# Mutations in an antibody Fv modelled against an EFTu-like domain

A phenylalanine stands out from a β-strand of the target, a translation elongation factor EFTu-like domain-containing protein. Its ring lies among histidines and aliphatic side chains, with charged residues bordering the site. The binder is an antibody Fv, examined here as a ranked series of variants. All structures and binding outcomes are computed, and none has been tested by experiment.

Target sequence: MEVEVGVVEHYFGKIQVAAIRILNGTLKVGEKIRIKGATTDFTQGITSMQIEHNSVEEAKEGDVIGVKVIDRVREGDRVYKVIEE

Starting Fv: VH: QVQLVQSGAEVKKPGASVKVSCKASGYTFTFHDINWVRQATGQGLEWMGWIFVVFDFTGYAQKFQGRVTMTRNTSISTAYMELSSLRSEDTAVYYCARRVDKPGSYAKAYWGQGTTVTVSS VL: QSVLTQPPSVSAAPGQKVTISCSGSSSILAGQDFSWYQQLPGTAPKLLIYDNNKRASGIPDRFSGSKSGTSATLGITGLQTGDEADYYCGTSLDLDGDDFVFGGGTKLTVL

Predicted starting complex, target first:
Amino acid sequence: MEVEVGVVEHYFGKIQVAAIRILNGTLKVGEKIRIKGATTDFTQGITSMQIEHNSVEEAKEGDVIGVKVIDRVREGDRVYKVIEE
Amino acid sequence: QVQLVQSGAEVKKPGASVKVSCKASGYTFTFHDINWVRQATGQGLEWMGWIFVVFDFTGYAQKFQGRVTMTRNTSISTAYMELSSLRSEDTAVYYCARRVDKPGSYAKAYWGQGTTVTVSS
Amino acid sequence: QSVLTQPPSVSAAPGQKVTISCSGSSSILAGQDFSWYQQLPGTAPKLLIYDNNKRASGIPDRFSGSKSGTSATLGITGLQTGDEADYYCGTSLDLDGDDFVFGGGTKLTVL
């Protein structure tokens, strides 16, 4: 099951970090996300999250987080939390 | 309506610093970046850099690395550009600008009125 | 030297058509989108065209844009004396907008 939780605000290509705005719900280190857009579709785990260069364990609605990503993302790509049933 | 209102004109001596402010209204300040662009008299537009407001993260044009600092204060929806070690060739009008609302598009859609900075001895 | 080269000036009579070129010197520009700006004397720049060919809000359809390879073109038809201004193209030198550049500008004179 996938629940939309956010959107990519920007991609810092030199360090492979996506800036993701959380629109709904929460995200925690250790959870899985799927990032999907016109040129993007992949799933990865979250090994770390940053808010303004500080590591955090959890992010909530309204936060913008930095997440290291395994592939390029683009602004506007949608972010889904992957929930196993 | 999106509006960017800048601080007033400045006169500086060589070697000084200047800090120009840009107050935003009509949109959620943390949802967009702020760009800085300058224009010397009779010359073209020159992009200086930008700040990702929500993340307090910056990108500077190579020409200005080491002399420019871009900051913001989200509580008053205001961005700042500080240029140090001023020289006469830094005499210009300085603009803040915000890009279009479309993700992945970097066109500069909204512009402040400009701030004239004059560097003379 | 500018990455984006524009003619220094162009001129045409009221009612006529003019085009303004913007020639890119880097192959990376084939994948980049161009924007166009009008600057009336003594005023801030104003966005005319973004994403190569999309008009900004409130811009009349006599302004148009196109792209071919690493070069862009602004078209203006039905020229008016109020169109006399400086015109700039702009684009990003990377995919993330982290290195933006303007052309050198073109002065349009309406005779």

Numbering runs sequentially along each chain and follows no antibody scheme. HC and LC mark the binder's heavy and light chains. Each step is compared with the parent sequence, the best design up to that point.

In the starting model, CDR-H2 covers that phenylalanine, target Phe12, and its neighbours. CDR-H1 meets target Arg21, CDR-H3 gathers around target Glu75, and CDR-L3 reaches target Arg72.

## HC F52S + P103S

Predicted engagement of the target by the HC F52S + P103S variant wanes sharply. In the parent, HC Phe52 rests against target His10 and Phe12, and HC Pro103 against target Glu75 and Gly76. The variant cannot be placed reliably on the target. Lost aromatic surface or a looser CDR-H3 could be responsible.

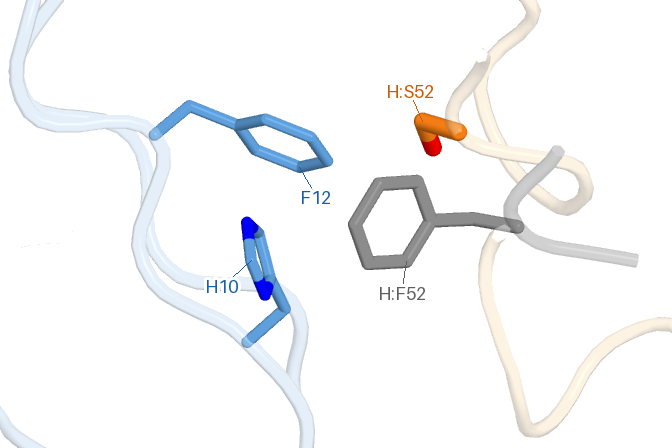
HC F52S beside target His10 and Phe12, with the old side chain gray, the new one orange and target residues blue. These views use one predicted model apiece and draw its polar contacts as dashes; some don't hold up in repeat predictions, and the text doesn't count them.

## LC D98E

What is modelled here is LC D98E, and it appears to enhance binding. LC Asp98 only grazes target Lys14, whereas the glutamate hydrogen-bonds to target His10 and lies against both that residue and target Phe12. The charge is unchanged, so the extra methylene probably supplies the necessary reach. This variant becomes the parent sequence.

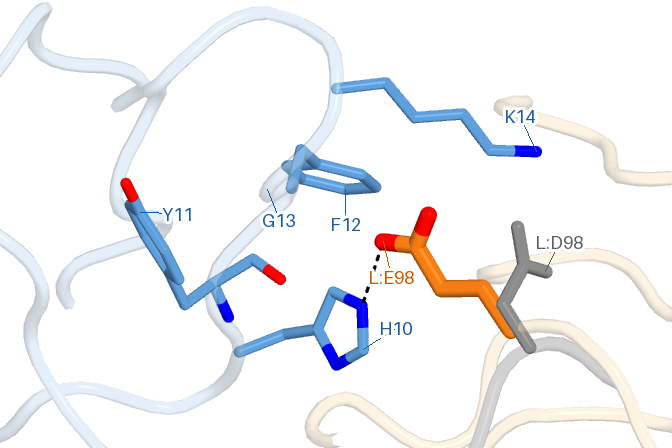
LC D98E with the target segment from His10 to Lys14.

## HC F52L + F55R

With HC F52L + F55R, the modelled association seems to deteriorate severely. HC Phe52 contacts target His10, Phe12 and Ala19, while HC Phe55 covers a largely nonpolar patch including target Phe12, Ala19, Ile51, Val64 and Ile65. No dependable complex emerges after mutation. Burying an arginine there is plausibly costly, although its effect cannot be separated from removal of the HC Phe52 ring.

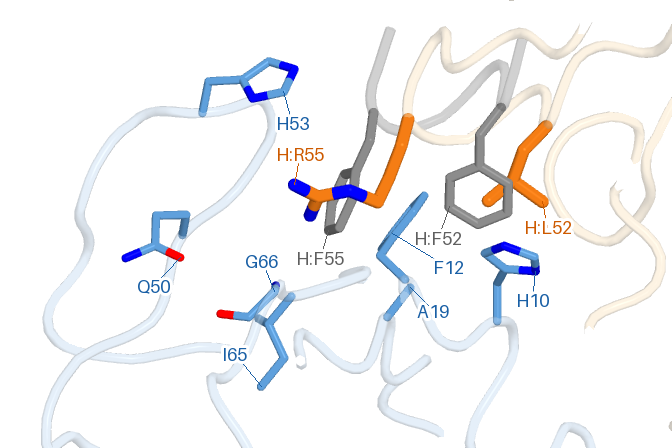
HC F52L + F55R among target residues including His10, Phe12, Ala19 and Ile65.

## HC F31T

The HC F31T variant, set against the parent sequence, is predicted to be a roughly equivalent binder. HC Phe31 leans on target Arg21, which threonine scarcely reaches. The ring therefore seems to add little, and the parent is retained.

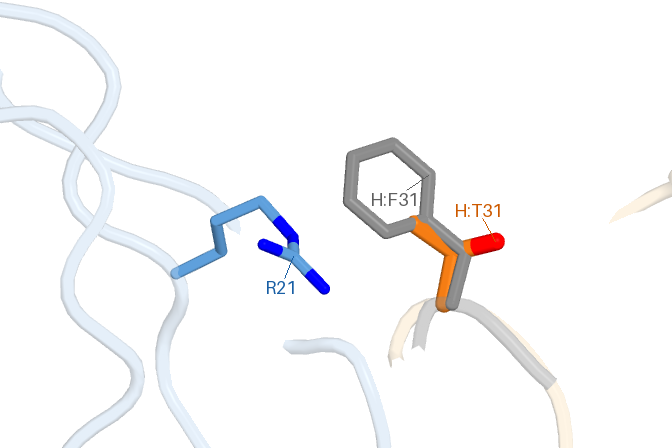
HC F31T next to target Arg21.

## HC F57L + Y106R

HC F57L + Y106R greatly weakens predicted binding. In the parent, HC Phe57 touches target Phe12 and His53, and HC Tyr106 lies along target Glu75 and hydrogen-bonds to it. The variant has no trustworthy bound arrangement. Arginine might seem a natural partner for glutamate, but in this pairing the opposite charge apparently cannot compensate for what is removed.

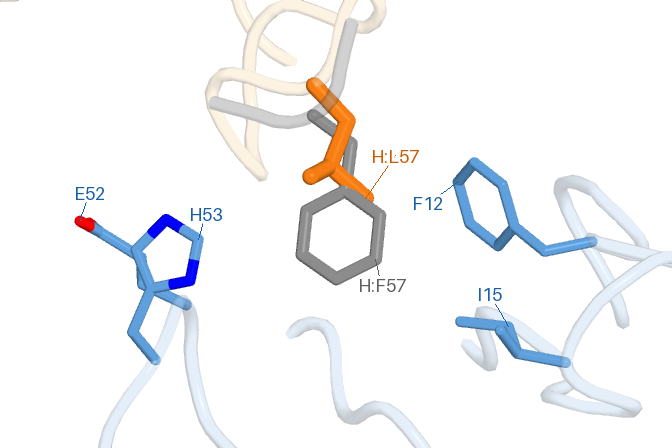
HC F57L near target Phe12, Ile15, Glu52 and His53.

## HC F31M + F57M

The computed verdict on HC F31M + F57M is that it makes little difference. HC Met31 merely brushes target Glu9 and Arg21, while HC Met57 preserves the contacts with target Phe12 and His53. HC Thr30 gains a backbone hydrogen bond to target Arg21, and HC Phe55 loses its contact with target Ala19 and its backbone bond to target His53. A flexible hydrophobic chain seems an adequate substitute at HC position 57, but the parent stays.

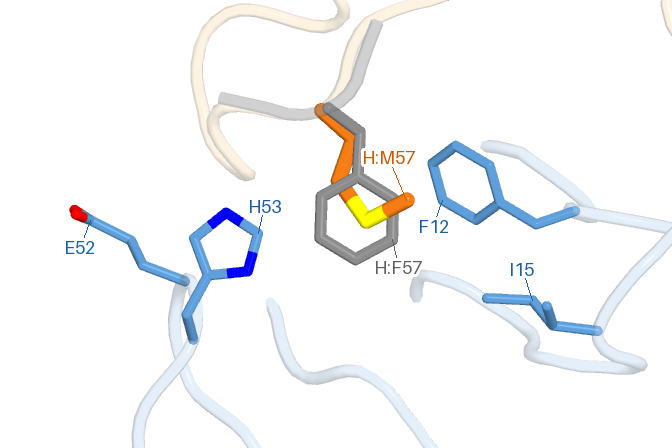
HC F57M near target Phe12, Ile15, Glu52 and His53.

## HC Y106N

Modelled engagement by the HC Y106N variant falls steeply. Tyrosine offers target Glu75 both a ring surface and a hydrogen bond, whereas asparagine makes no lasting contact. Further away, HC Phe55, LC Leu95 and LC Glu98 lose touch with target Glu52, Arg72 and Phe12, respectively. This single mutation isolates the importance of HC Tyr106, whose bulk may help seat the whole Fv.

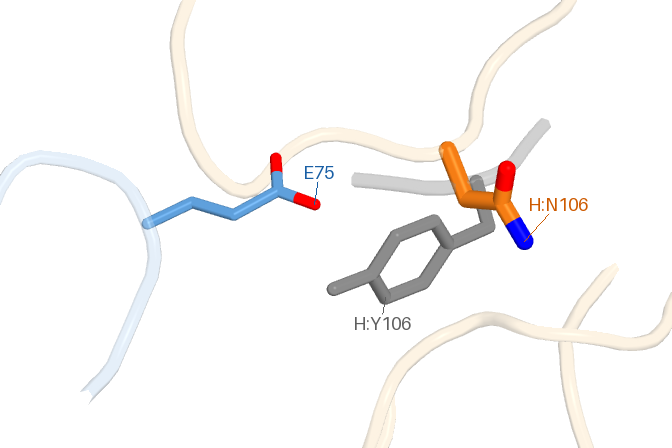
HC Y106N beside target Glu75.

## HC D56S + G104K

When HC D56S + G104K is modelled, it appears to impair binding. HC Ser56 lacks the aspartate's backbone hydrogen bond to target His53, and HC Phe55 loses its own as well. HC Lys104 keeps the glycine's backbone bond to target Glu75 and reaches target Arg74, but HC Tyr106 disengages from that glutamate. Either disturbance could explain the decline, as could placing lysine beside arginine.

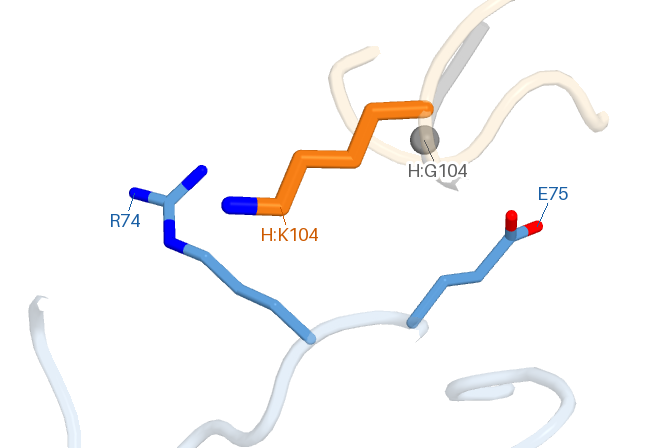
HC G104K with target Arg74 and Glu75.

## HC V54P + R99Y

With HC V54P + R99Y, the predicted association deteriorates markedly. Proline maintains the valine's contact with target Val64, but tyrosine forfeits the salt bridge from HC Arg99 to target Glu75 and finds no stable partner. HC Thr30 and HC Phe52 gain contacts while HC Phe55 loses some. The missing ion pair is the likelier cause, though neither mutation is tested alone.

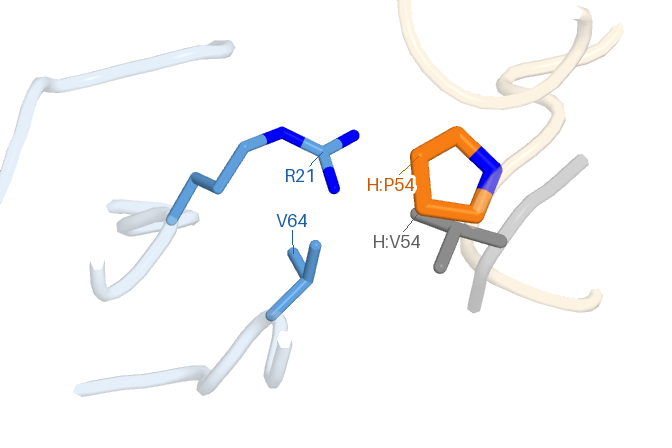
HC V54P with target Arg21 and Val64.

## HC G104K + LC D96I

The HC G104K + LC D96I variant is expected to be a far weaker binder than the parent sequence. In the parent, HC Gly104 bonds through its backbone to target Glu75, and LC Asp96 forms a salt bridge with target Arg72. The variant's placement is uncertain. Removing an acid and adding a base near target Arg72 and Arg74 may spoil charge complementarity.

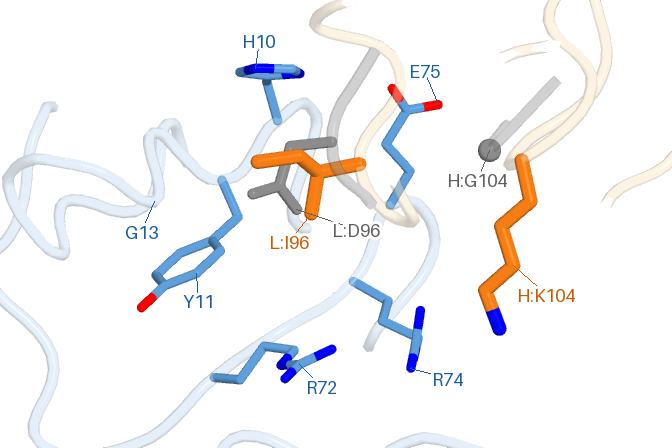
HC G104K + LC D96I among target residues including Tyr11, Arg72, Arg74 and Glu75.

## HC F55L + G104N

HC F55L + G104N strengthens predicted binding. Leucine covers less of the target than phenylalanine but still meets target Ala19, Val64 and Ile65. HC Asn104 retains the backbone bond to target Glu75, adds a hydrogen bond to that residue's main chain and nestles against it. HC Trp50 now touches target Phe12 and HC Asp56 settles against target His53, although HC Tyr106 loses its hydrogen bond. The gain could come from either loop, and both mutations enter the parent sequence.

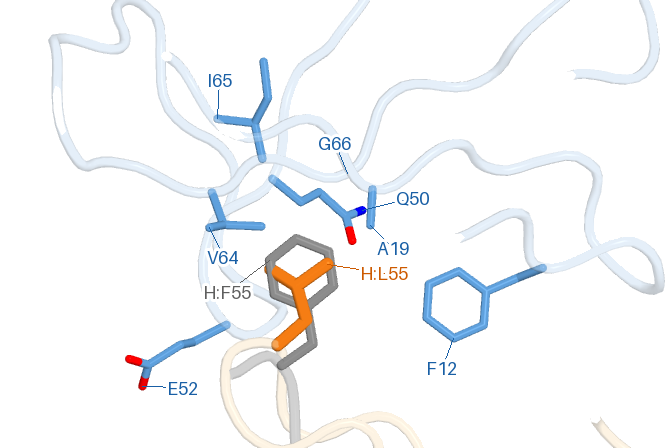
HC F55L among target residues including Phe12, Ala19, Val64 and Ile65.

## HC F31N + V54P

The computed verdict on HC F31N + V54P is that it benefits binding. HC Asn31 replaces ring contact with a hydrogen bond to target Arg21, and HC Thr30 adds a backbone bond to the same residue. HC Pro54 stays against target Val64, while HC Leu55 loses its backbone bond to target His53 and HC Phe57 its contact with target Ile15. A polar partner may suit the arginine better, and proline may stiffen the loop. Both mutations are carried forward, and the tolerance of proline here points toward HC R99Y in the earlier decline.

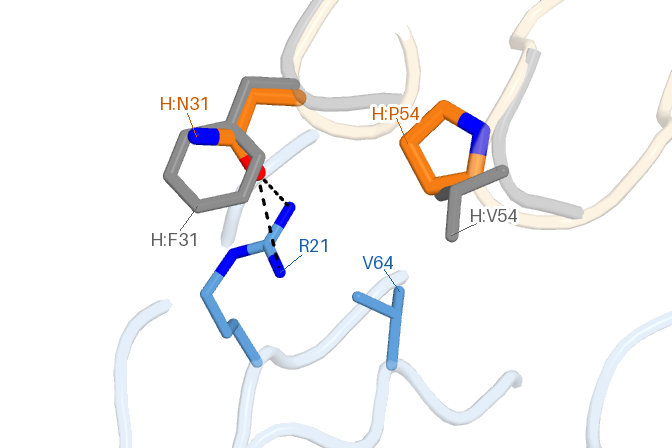
HC F31N + V54P with target Arg21 and Val64.

## HC P103N

Predicted engagement by the HC P103N variant persists essentially unchanged. Asparagine sits against target Glu75 as proline does, though LC Leu95 loses a backbone hydrogen bond to target Arg72. Proline's rigidity seems dispensable in this background. The mutation is not kept.

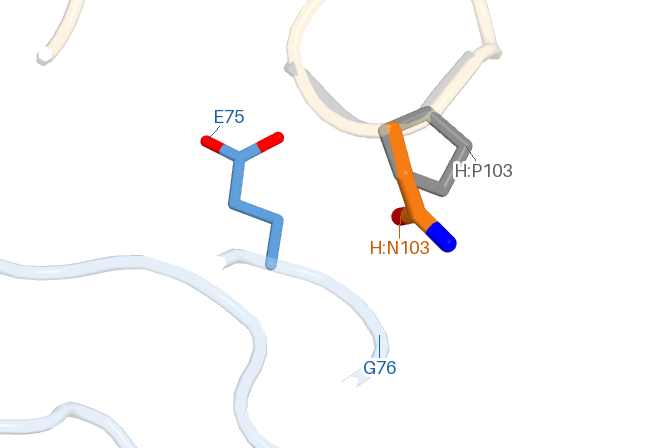
HC P103N beside target Glu75 and Gly76.

## HC D56G

The model of HC D56G appears to leave binding unaffected. HC Asp56 rests on target His53 and bonds to it through the backbone, whereas glycine makes only glancing contact. These interactions seem to contribute little overall, and the parent stands.

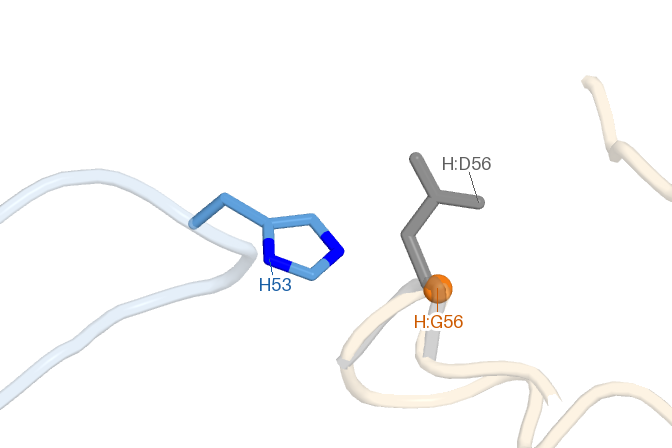
HC D56G next to target His53.

## HC N104E + Y106L

With HC N104E + Y106L, the computed association seems to deteriorate greatly. HC Glu104 keeps the asparagine's hydrogen bonds, touches target Arg74 and gains a salt bridge to target Arg72, but brings its negative charge close to target Glu75. HC Leu106 loses the tyrosine's hold on that glutamate. LC Leu95 also parts from target Arg72, while LC Asp96 meets target Tyr11. Repulsion, the absent ring or both probably outweigh the new ion pair.

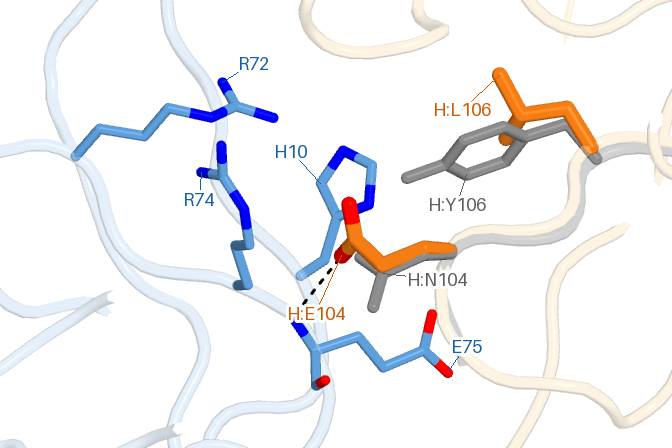
HC N104E + Y106L with target His10, Arg72, Arg74 and Glu75.

## The resulting design and the preferences of the site

The best design combines HC F31N + V54P + F55L + G104N with LC D98E. Its interface is confidently modelled, and it is predicted to bind far better than the start.

Final Fv: VH: QVQLVQSGAEVKKPGASVKVSCKASGYTFTNHDINWVRQATGQGLEWMGWIFVPLDFTGYAQKFQGRVTMTRNTSISTAYMELSSLRSEDTAVYYCARRVDKPNSYAKAYWGQGTTVTVSS VL: QSVLTQPPSVSAAPGQKVTISCSGSSSILAGQDFSWYQQLPGTAPKLLIYDNNKRASGIPDRFSGSKSGTSATLGITGLQTGDEADYYCGTSLDLDGEDFVFGGGTKLTVL

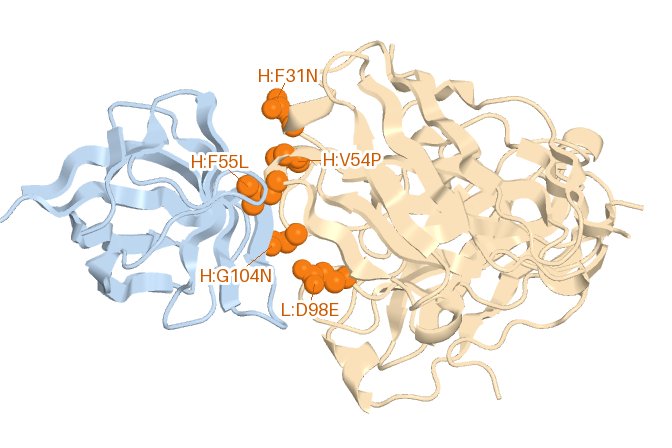
The final complex, with the target pale blue, the binder pale orange and side chains that differ from the start as orange spheres.

The predictions favor hydrophobic cover over the target strands around Phe12. HC Trp50 and HC Phe52 supply rings, HC position 55 accommodates leucine, HC position 57 phenylalanine or methionine, and HC position 54 valine or proline. At LC position 98, glutamate is preferred to aspartate, apparently because it reaches target His10.

Around target Glu75, they favor HC Arg99 for charge, HC Tyr106 for its ring, and a neutral hydrogen-bonding residue such as HC Asn104. Elsewhere, HC Asn31 bonds to target Arg21, LC Asp96 pairs with target Arg72, and the unvaried framework residue HC Arg72 pairs with target Glu52. The retained HC mutations are supported only as pairs, and HC positions 31, 56 and 103 tolerate some change.

The clearest substitution to avoid is a short polar residue in place of HC Tyr106. On the evidence of paired mutations, the predictions also disfavor other replacements of that tyrosine, removing the HC Phe52 ring, placing a charge at HC position 55 or 104, and giving up the salt bridges of HC Arg99 or LC Asp96.